The target is the bacterial addiction module toxin RelE.

Target sequence: MLASLSLICYNSSTVWQIEFYRDKNGREPLTAFLNGFPFKTRARVVKLIDLLAAYGVLLKEPYTRQIKGKIRELRIKDNLGQVRVLYFTFTGRRIVLLHGFLKKTDKTPGREIALAEKRMKDFIERYGGKS

Starting minibinder: MFNSPLSAFRRLRASVIEDMLKDMLEKAKKKGASKEVIEELEELIEDAGMQTDEGLVKMKDLLINFKDEEIEKGAKEVMKELEEVL

In silico complex, binder last:
Amino acid sequence: MLASLSLICYNSSTVWQIEFYRDKNGREPLTAFLNGFPFKTRARVVKLIDLLAAYGVLLKEPYTRQIKGKIRELRIKDNLGQVRVLYFTFTGRRIVLLHGFLKKTDKTPGREIALAEKRMKDFIERYGGKS
Amino acid sequence: MFNSPLSAFRRLRASVIEDMLKDMLEKAKKKGASKEVIEELEELIEDAGMQTDEGLVKMKDLLINFKDEEIEKGAKEVMKELEEVL
């Protein structure tokens, strides 16, 4: 049985762990993508990631949207365009941010989804499968 | 470790704080801020993300020494981000 509410507040995180996908060479594609924006845009992204960390799977429209299978999209409106971050939720209250792009239409391009799926599979292969 | 998955978000926030401070420094120079205010902002930029408790103290001291609506707005934004790291 779970601990009391006060013990839960002390001993368990109600905040989700945010992870940026890293490829097998240690590169962080999302970091590289975000570094190409002015700091005000990056600040807005930070605010939305904070919100995602606080609410996790409870964060719904208009902030997030299911895209395909486990892949979800975090939506950041900015005057440079609509910044999108594709992510999935993983065991142990972990949110893995896979891929960032600028959305030019209402529909997420298939190539962006495919890249996120590839990265999710790579992540799960390297860090999943054990309990 | 700079490249661990868990530290990437912290590094992103620190880079935002640093750039906010640099923007504040540029504005303060244009507004004729004293040498003391400029030096305090330069110290904050050097320390950004590493000494968040100290950063909050220095930012509060800056606001005592330089009254400007635009600088005060920027300082509040920086302090909010520093508080998220604490």
């Amino acid at each position: 049985m779970l601990a009391s509410l006060s013990l839960i507040c002390y001993n368990s995180s109600t905040v989700w762990q945010i992870e940026f996908y890293r490829d097998k060479n240690g590169r962080e594609p999302l970091t590289a993508f975000l570094n190409g924006f002015p700091f005000k845009t990056r600040a807005r992204v930070v605010k939305l990631i904070d919100l995602l960390a606080a609410y996790g799977v409870l964060l719904k429209e208009p902030y997030t949207r299911q895209i395909k299978g486990k892949i979800r999209e975090l939506r950041i409106k900015d005057n440079l365009g609509q910044v999108r971050v594709l992510y999935f939720t993983f065991t142990g209250r972990r949110i893995v941010l896979l891929h960032g792009f600028l959305k030019k239409t209402d529909k997420t391009p298939g190539r962006e989804i495919a890249l996120a799926e590839k990265r999710m599979k790579d992540f799960i292969e390297r860090y999943g499968g054990k309990s | 470790m700079f490249n661990s998955p868990l530290s990437a978000f912290r590094r992103l926030r620190a880079s935002v704080i640093e750039d906010m401070l640099k923007d504040m420094l540029e504005k303060a120079k244009k507004k004729g801020a004293s040498k003391e205010v400029i030096e305090e902002l330069e110290e904050l930029i050097e320390d950004a993300g590493m000494q968040t408790d100290e950063g909050l103290v220095k930012m509060k001291d800056l606001l005592i020494n330089f009254k400007d609506e635009e600088i005060e707005k920027g300082a509040k934004e920086v302090m909010k981000e520093l508080e998220e790291v604490l």

Every structure here is a computed model, and every effect on binding is a prediction rather than a measurement.

L6F/A8S is predicted to make binding much weaker than in the starting design. The new loop residue F6 reaches target Q17, while S8, on helix 1, stays against target F20 and adds hydrogen bonds to target R22 and E28. But the binder shifts and its L12 leaves target R42, which may outweigh those gains. The starting design remains the incumbent.

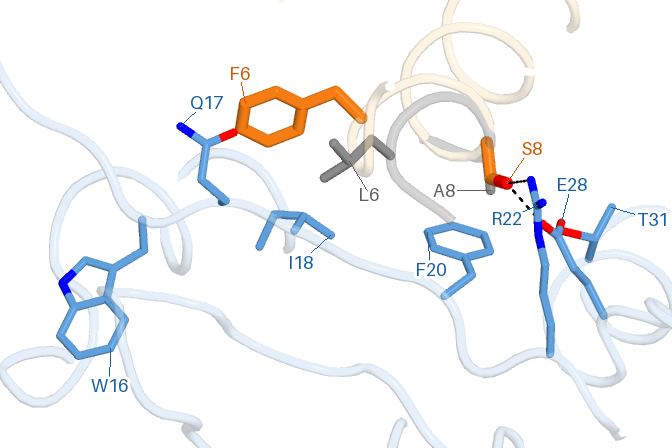
L6F/A8S near target Q17, F20, R22 and E28, with old side chains gray, new ones orange and target residues blue. Throughout, dashed lines are the polar contacts of just the one model drawn; the discussion ignores those that don't recur across predictions.

For the P5K mutant, predicted affinity falls relative to the incumbent. The binder's loop proline only grazes target R22, and the lysine finds no lasting partner as the pose moves. Losing proline's rigidity or putting a positive charge near an arginine could be responsible.

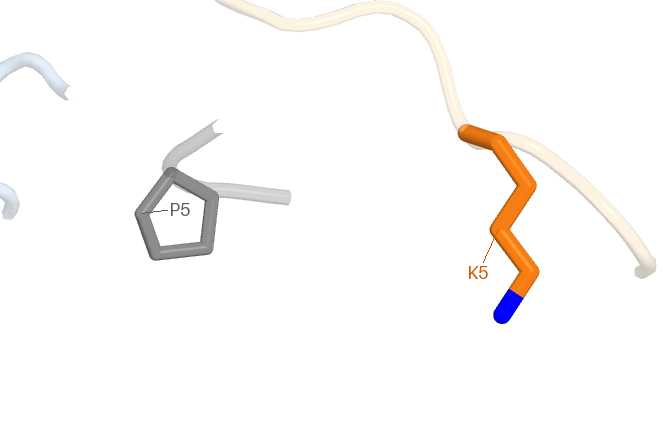
P5K, with the old binder superposed on the new pose and no target residue close enough to draw.

When E81I/E84G is introduced into the incumbent, modelled binding improves. Both glutamates, on binder helix 4, sat near the like charge of target D50. Now I81 packs against target A43, V46 and K47, G84 just brushes D50, and in the adjusted pose binder E77 forms a salt bridge with target K47. Less repulsion and more nonpolar packing plausibly both help, and this mutant becomes the incumbent.

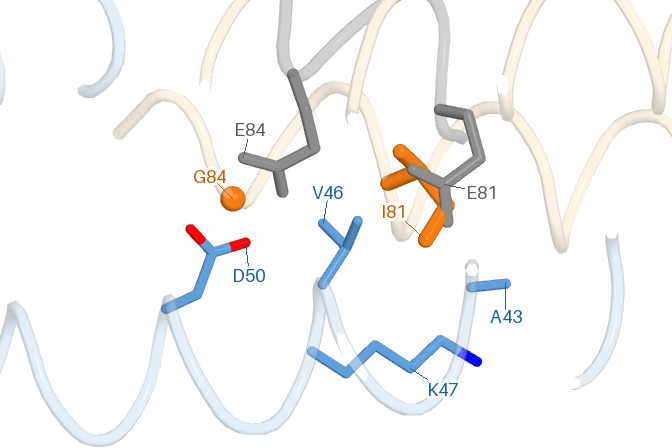
E81I/E84G beside target A43, V46, K47 and D50.

The computed result for I81H is weaker binding. Isoleucine spans target A43, V46 and K47, whereas histidine holds only V46. A flat, polar ring seems a poorer match for this patch, and new contacts from binder P5 and L6 to target E19 and Q17 do not compensate.

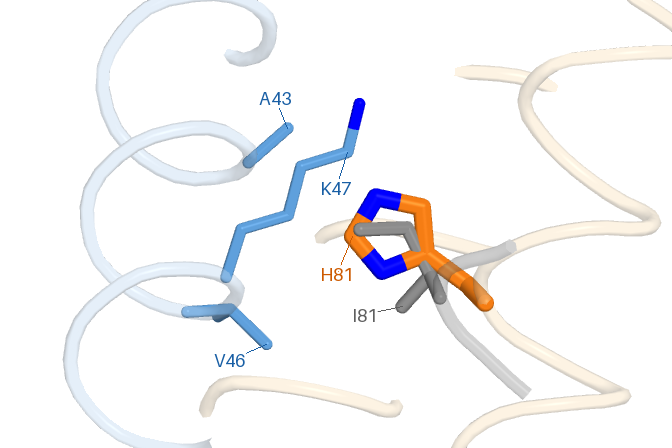
I81H beside target A43, V46 and K47.

With R13N/E83L/G84P, predicted affinity falls sharply. Binder N13 keeps the arginine's contact with target V46 but loses its salt bridge to target D50. On helix 4, L83 only skims target S4 and K47, P84 has no stable contact, and binder E77 and I81 both release K47. The lost bridges are likely culprits, though proline may also distort the helix.

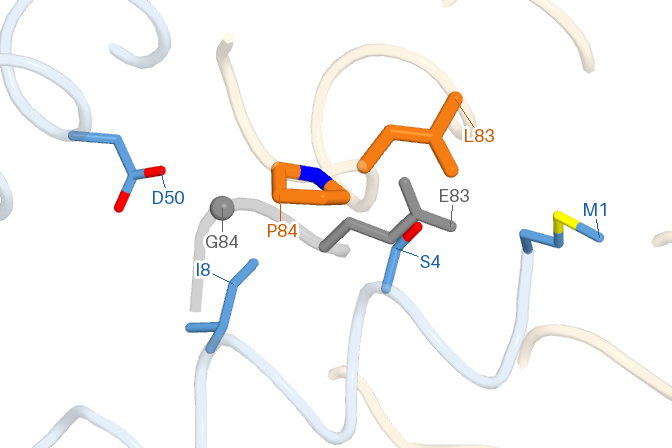
E83L/G84P with target M1, S4, I8 and D50.

F9Y/R13Y/V16T makes modelled binding much weaker. Binder F9 lies against target I18, F20, V46, I49 and D50; tyrosine hydrogen-bonds to D50 but leaves V46. Binder Y13 trades the D50 salt bridge for a hydrogen bond to the V46 backbone, and T16 hydrogen-bonds to target R42 while binder L12 and S15 lose that residue. The new polar contacts apparently cannot repay the lost packing and charge pairing.

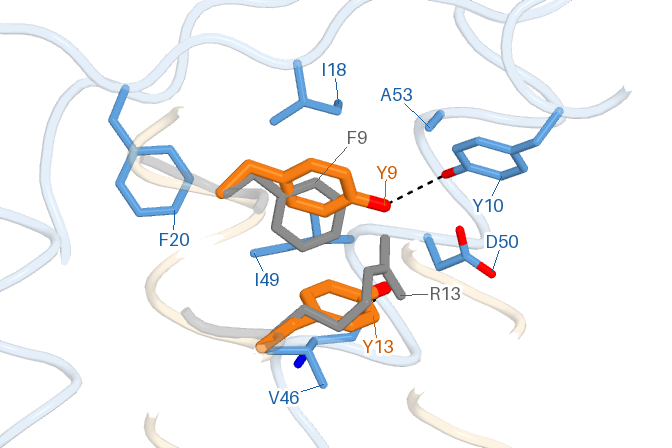
F9Y/R13Y among target I18, F20, V46, I49 and D50.

For the V57L/I81E mutant, predicted affinity drops far below the incumbent's. Binder position 57, on helix 3, is out of steady contact either way. Glutamate at 81 gives up the packing on target A43, V46 and K47, and the bridge from binder E77 to K47 goes too. This suggests that the patch prefers a nonpolar partner despite its lysine.

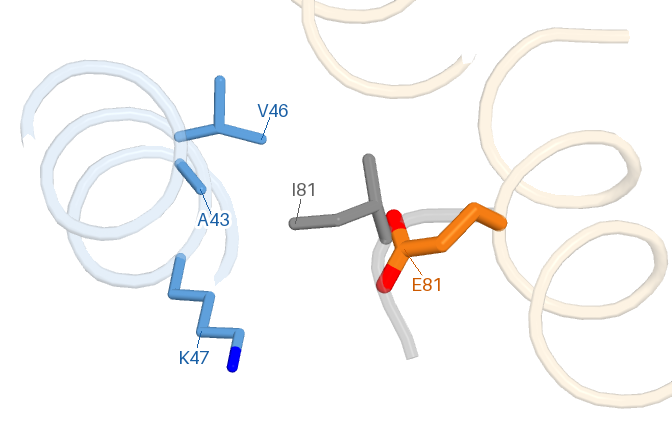
I81E beside target A43, V46 and K47.

When R11K/D53Y/V85I is introduced, predicted binding is weakened. Binder R11 forms a salt bridge with target E28, despite lying near target R22, and the shorter lysine does not sustain it. Binder Y53 makes no lasting contact and I85 only grazes target D50. Binder L12 also slips off target R42, and I81 off target V46, so the cost may be shared.

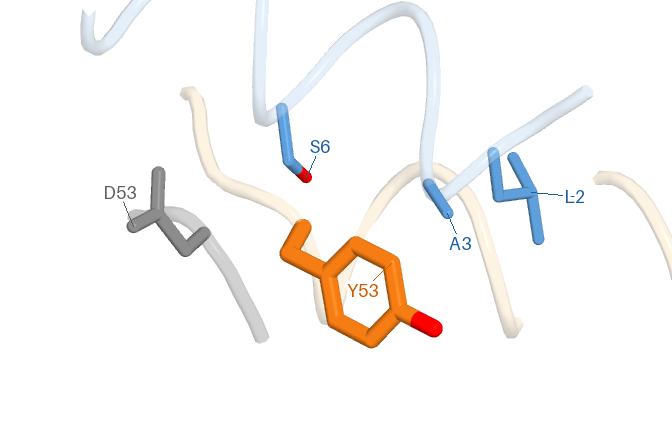
D53Y near target L2, A3 and S6, with the old binder superposed on the new pose.

Computation gives weaker binding for F9L/K35Q/G84K. Leucine at binder position 9 retains target I18 and I49 but not F20, V46 or D50, as if too small to replace the ring. Binder Q35, on helix 2, stays out of contact, and K84 only brushes D50. The shifted pose also strips binder I81 of its packing.

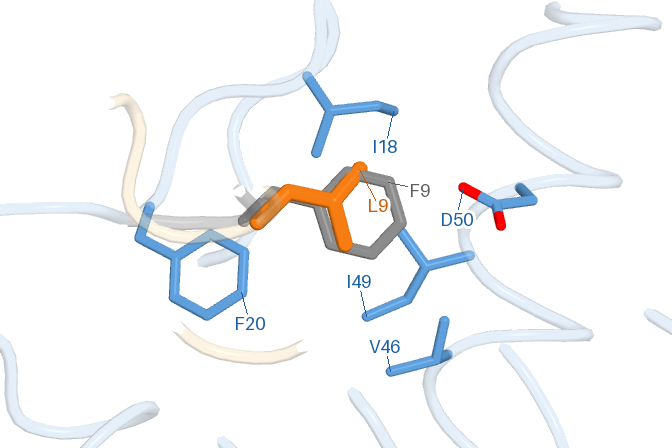
F9L among target I18, F20, V46, I49 and D50.

With D19R, the binder's expected affinity falls steeply. Either side chain rests on target F39, but aspartate also pairs with target R42, and arginine puts a like charge in its place. As the binder moves, its V16 gains target V46, but its S15, D23 and I81 lose target R42, F39 and A43, respectively. Being a lone edit, this is good evidence for an acid at 19.

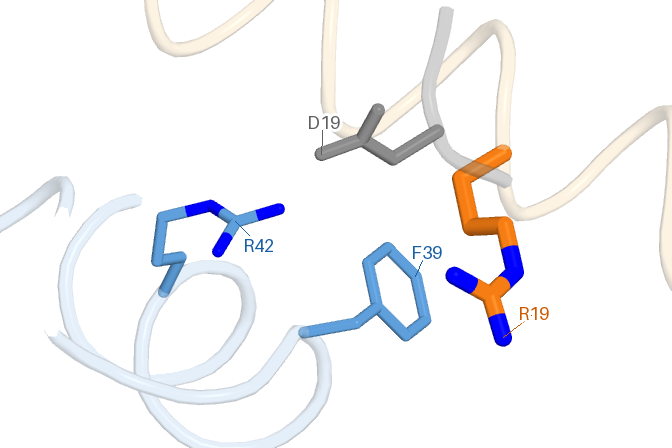
D19R beside target F39 and R42.

F9I/R13K/E77Q is predicted to make binding weaker. Binder I9 holds only target F20 and I49, again covering less than phenylalanine. Binder K13 preserves the bridge to target D50, but neutral Q77 loses the one to target K47, and I81 comes away from its patch. Both binder helices lose contacts, so no single edit can be blamed.

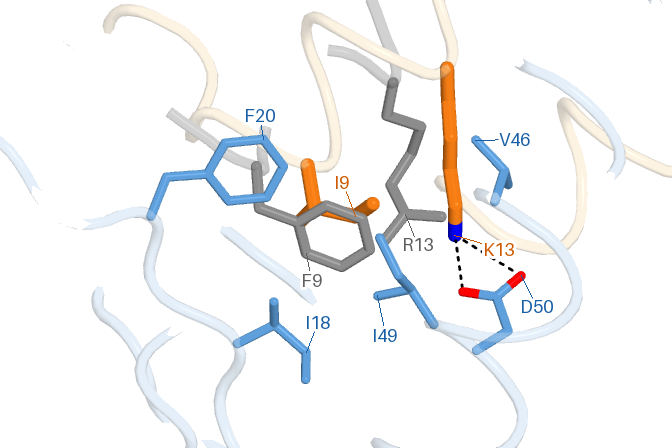
F9I/R13K among target I18, F20, V46, I49 and D50.

For the F2P/D23E/I81E mutant, computed affinity falls a long way. Binder position 2 has no steady contact before or after, and E23 stays on target F39 while gaining a salt bridge to target K40. However, binder E81 merely skims target V46 and K47, and E77 loses its bridge. Both mutants carrying I81E fare badly, which points to that edit.

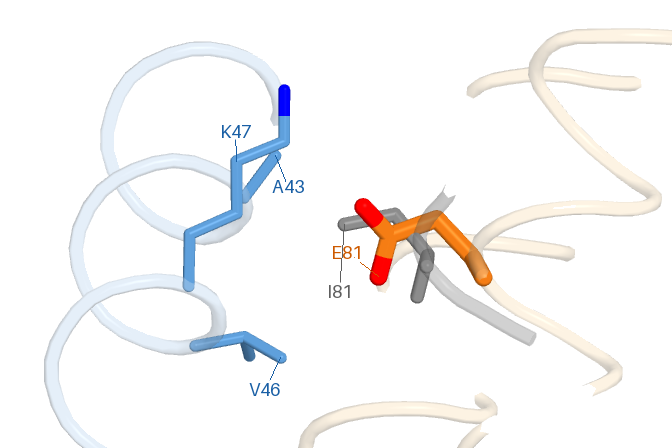
I81E with target A43, V46 and K47.

When R10N/L12F/L21A goes into the incumbent, predicted binding is improved. Binder L12 was touching target R42 and V46; phenylalanine keeps both and extends to target F20 and L34. Binder positions 10 and 21 make no steady contact, so better filling of this largely hydrophobic surface is the likeliest cause, although L12F is not tested alone. The gain comes despite binder S15 losing target R42 and I81 losing target V46. All three edits join E81I/E84G in the new incumbent.

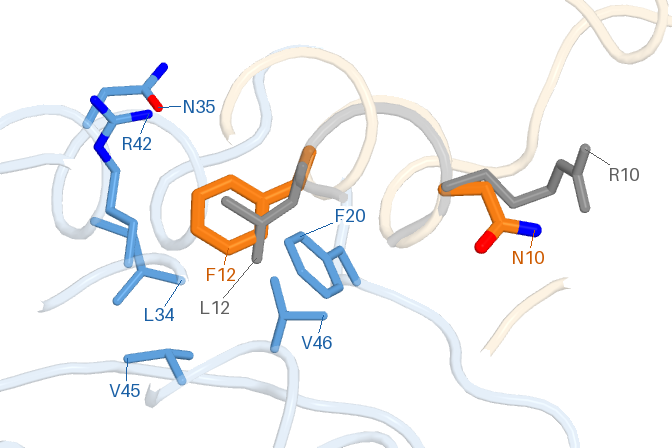
R10N/L12F with target F20, L34, R42 and V46.

The computed result for R13K/K60H is weaker binding. Like arginine, binder K13 lies on target V46 and pairs with target D50, while position 60 on helix 3 remains out of contact. Binder I81 does lose target K47, but the contacts at the edited sites do not explain the decline.

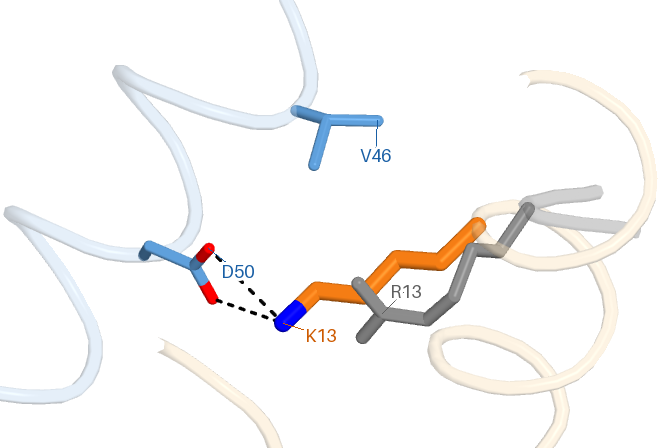
R13K beside target V46 and D50.

With V85A, predicted affinity rises. Neither valine nor alanine, near the end of binder helix 4, touches the target steadily, so the contacts offer no explanation. The edit is carried forward into the incumbent.

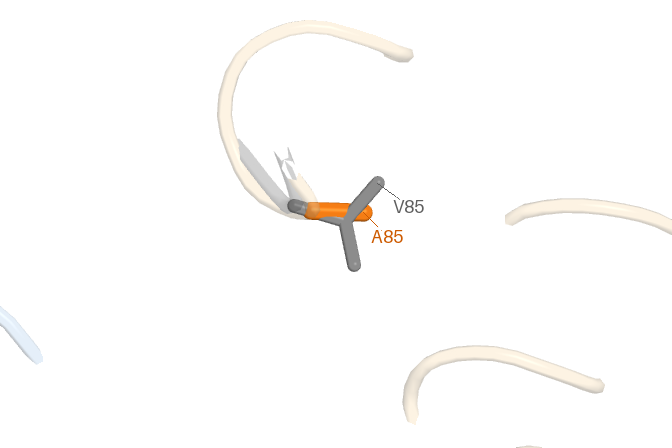
V85A, with no target residue close enough to draw.

R13H/E18R/K58R makes modelled binding weaker. Binder H13 packs against target V46 and D50 but replaces the D50 salt bridge with a hydrogen bond, and binder positions 18 and 58 remain without partners. Nearby, binder F12 gains target V45, and target V46 passes from binder F9 to I81. A mostly neutral histidine is probably a poorer counterpart to aspartate than arginine is.

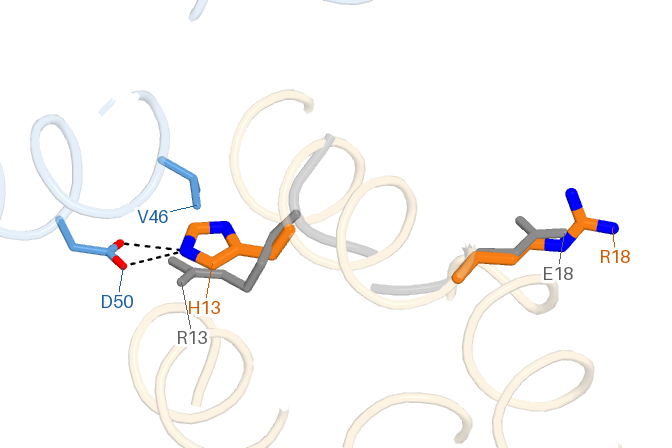
R13H/E18R with target V46 and D50.

For the R13Y/M20W/G84H mutant, predicted affinity falls far below the incumbent's. Before the edits, binder R13 engages target V46 and D50, M20 rests on target F39, and G84 grazes D50. The mutant cannot be placed reliably on the target, so its contacts are unknown; lost charge pairing and added bulk are only possible causes.

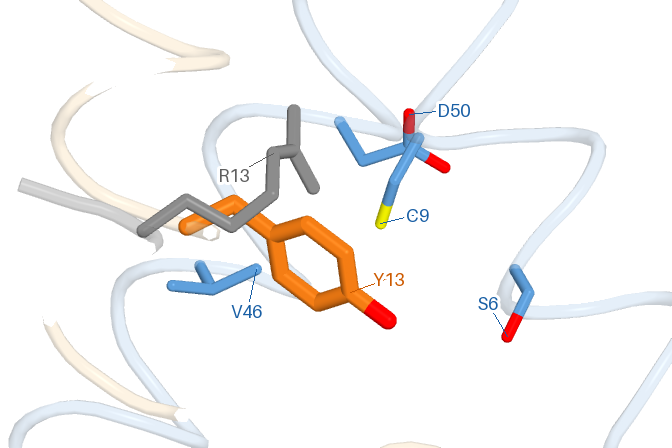
R13Y with target S6, C9, V46 and D50.

The best design overall is the last incumbent, R10N/L12F/L21A/E81I/E84G/V85A. It is predicted to bind far better than the start, and its interface is modelled with confidence.

Final sequence: MFNSPLSAFNRFRASVIEDMAKDMLEKAKKKGASKEVIEELEELIEDAGMQTDEGLVKMKDLLINFKDEEIEKGAKEVMKILEGAL

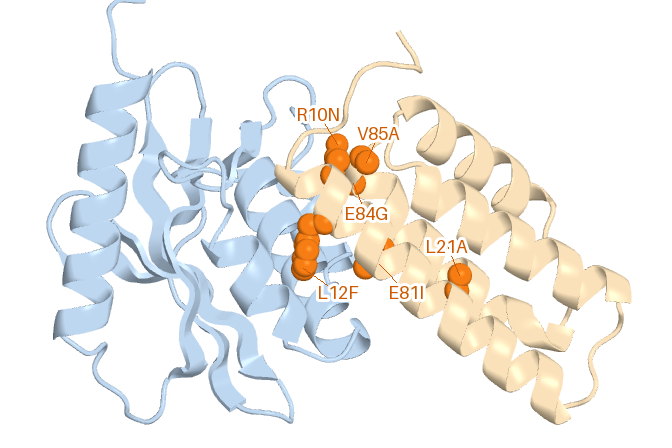
The whole final complex, with the target pale blue, the binder pale orange and side chains that differ from the start as orange spheres.

The predictions favor a binder that lays a nonpolar face of helix 1 across RelE. Phenylalanine suits both position 9, against target I18, F20, V46 and I49, and position 12, against target F20, L34, R42 and V46. Around them, binder A8 meets target F20, V16 meets target R42 and A43, and M20 and D23 rest on target F39. Complementary charges frame this face: binder R11 to target E28, R13 to target D50, and D19 to target R42. On helix 4, the favored arrangement is E77 paired with target K47, isoleucine at 81 against target A43 and K47, and small residues at 84 and 85.

The predictions argue most directly against a positive charge at binder position 19, a polar or acidic residue at 81, and lysine in place of P5. Every mutant that replaces binder F9, R11 or R13 also does worse, even with a conservative substitute, though always alongside other edits. Extra hydrogen bonds or salt bridges are not favored when they come at the expense of existing packing and charge pairs.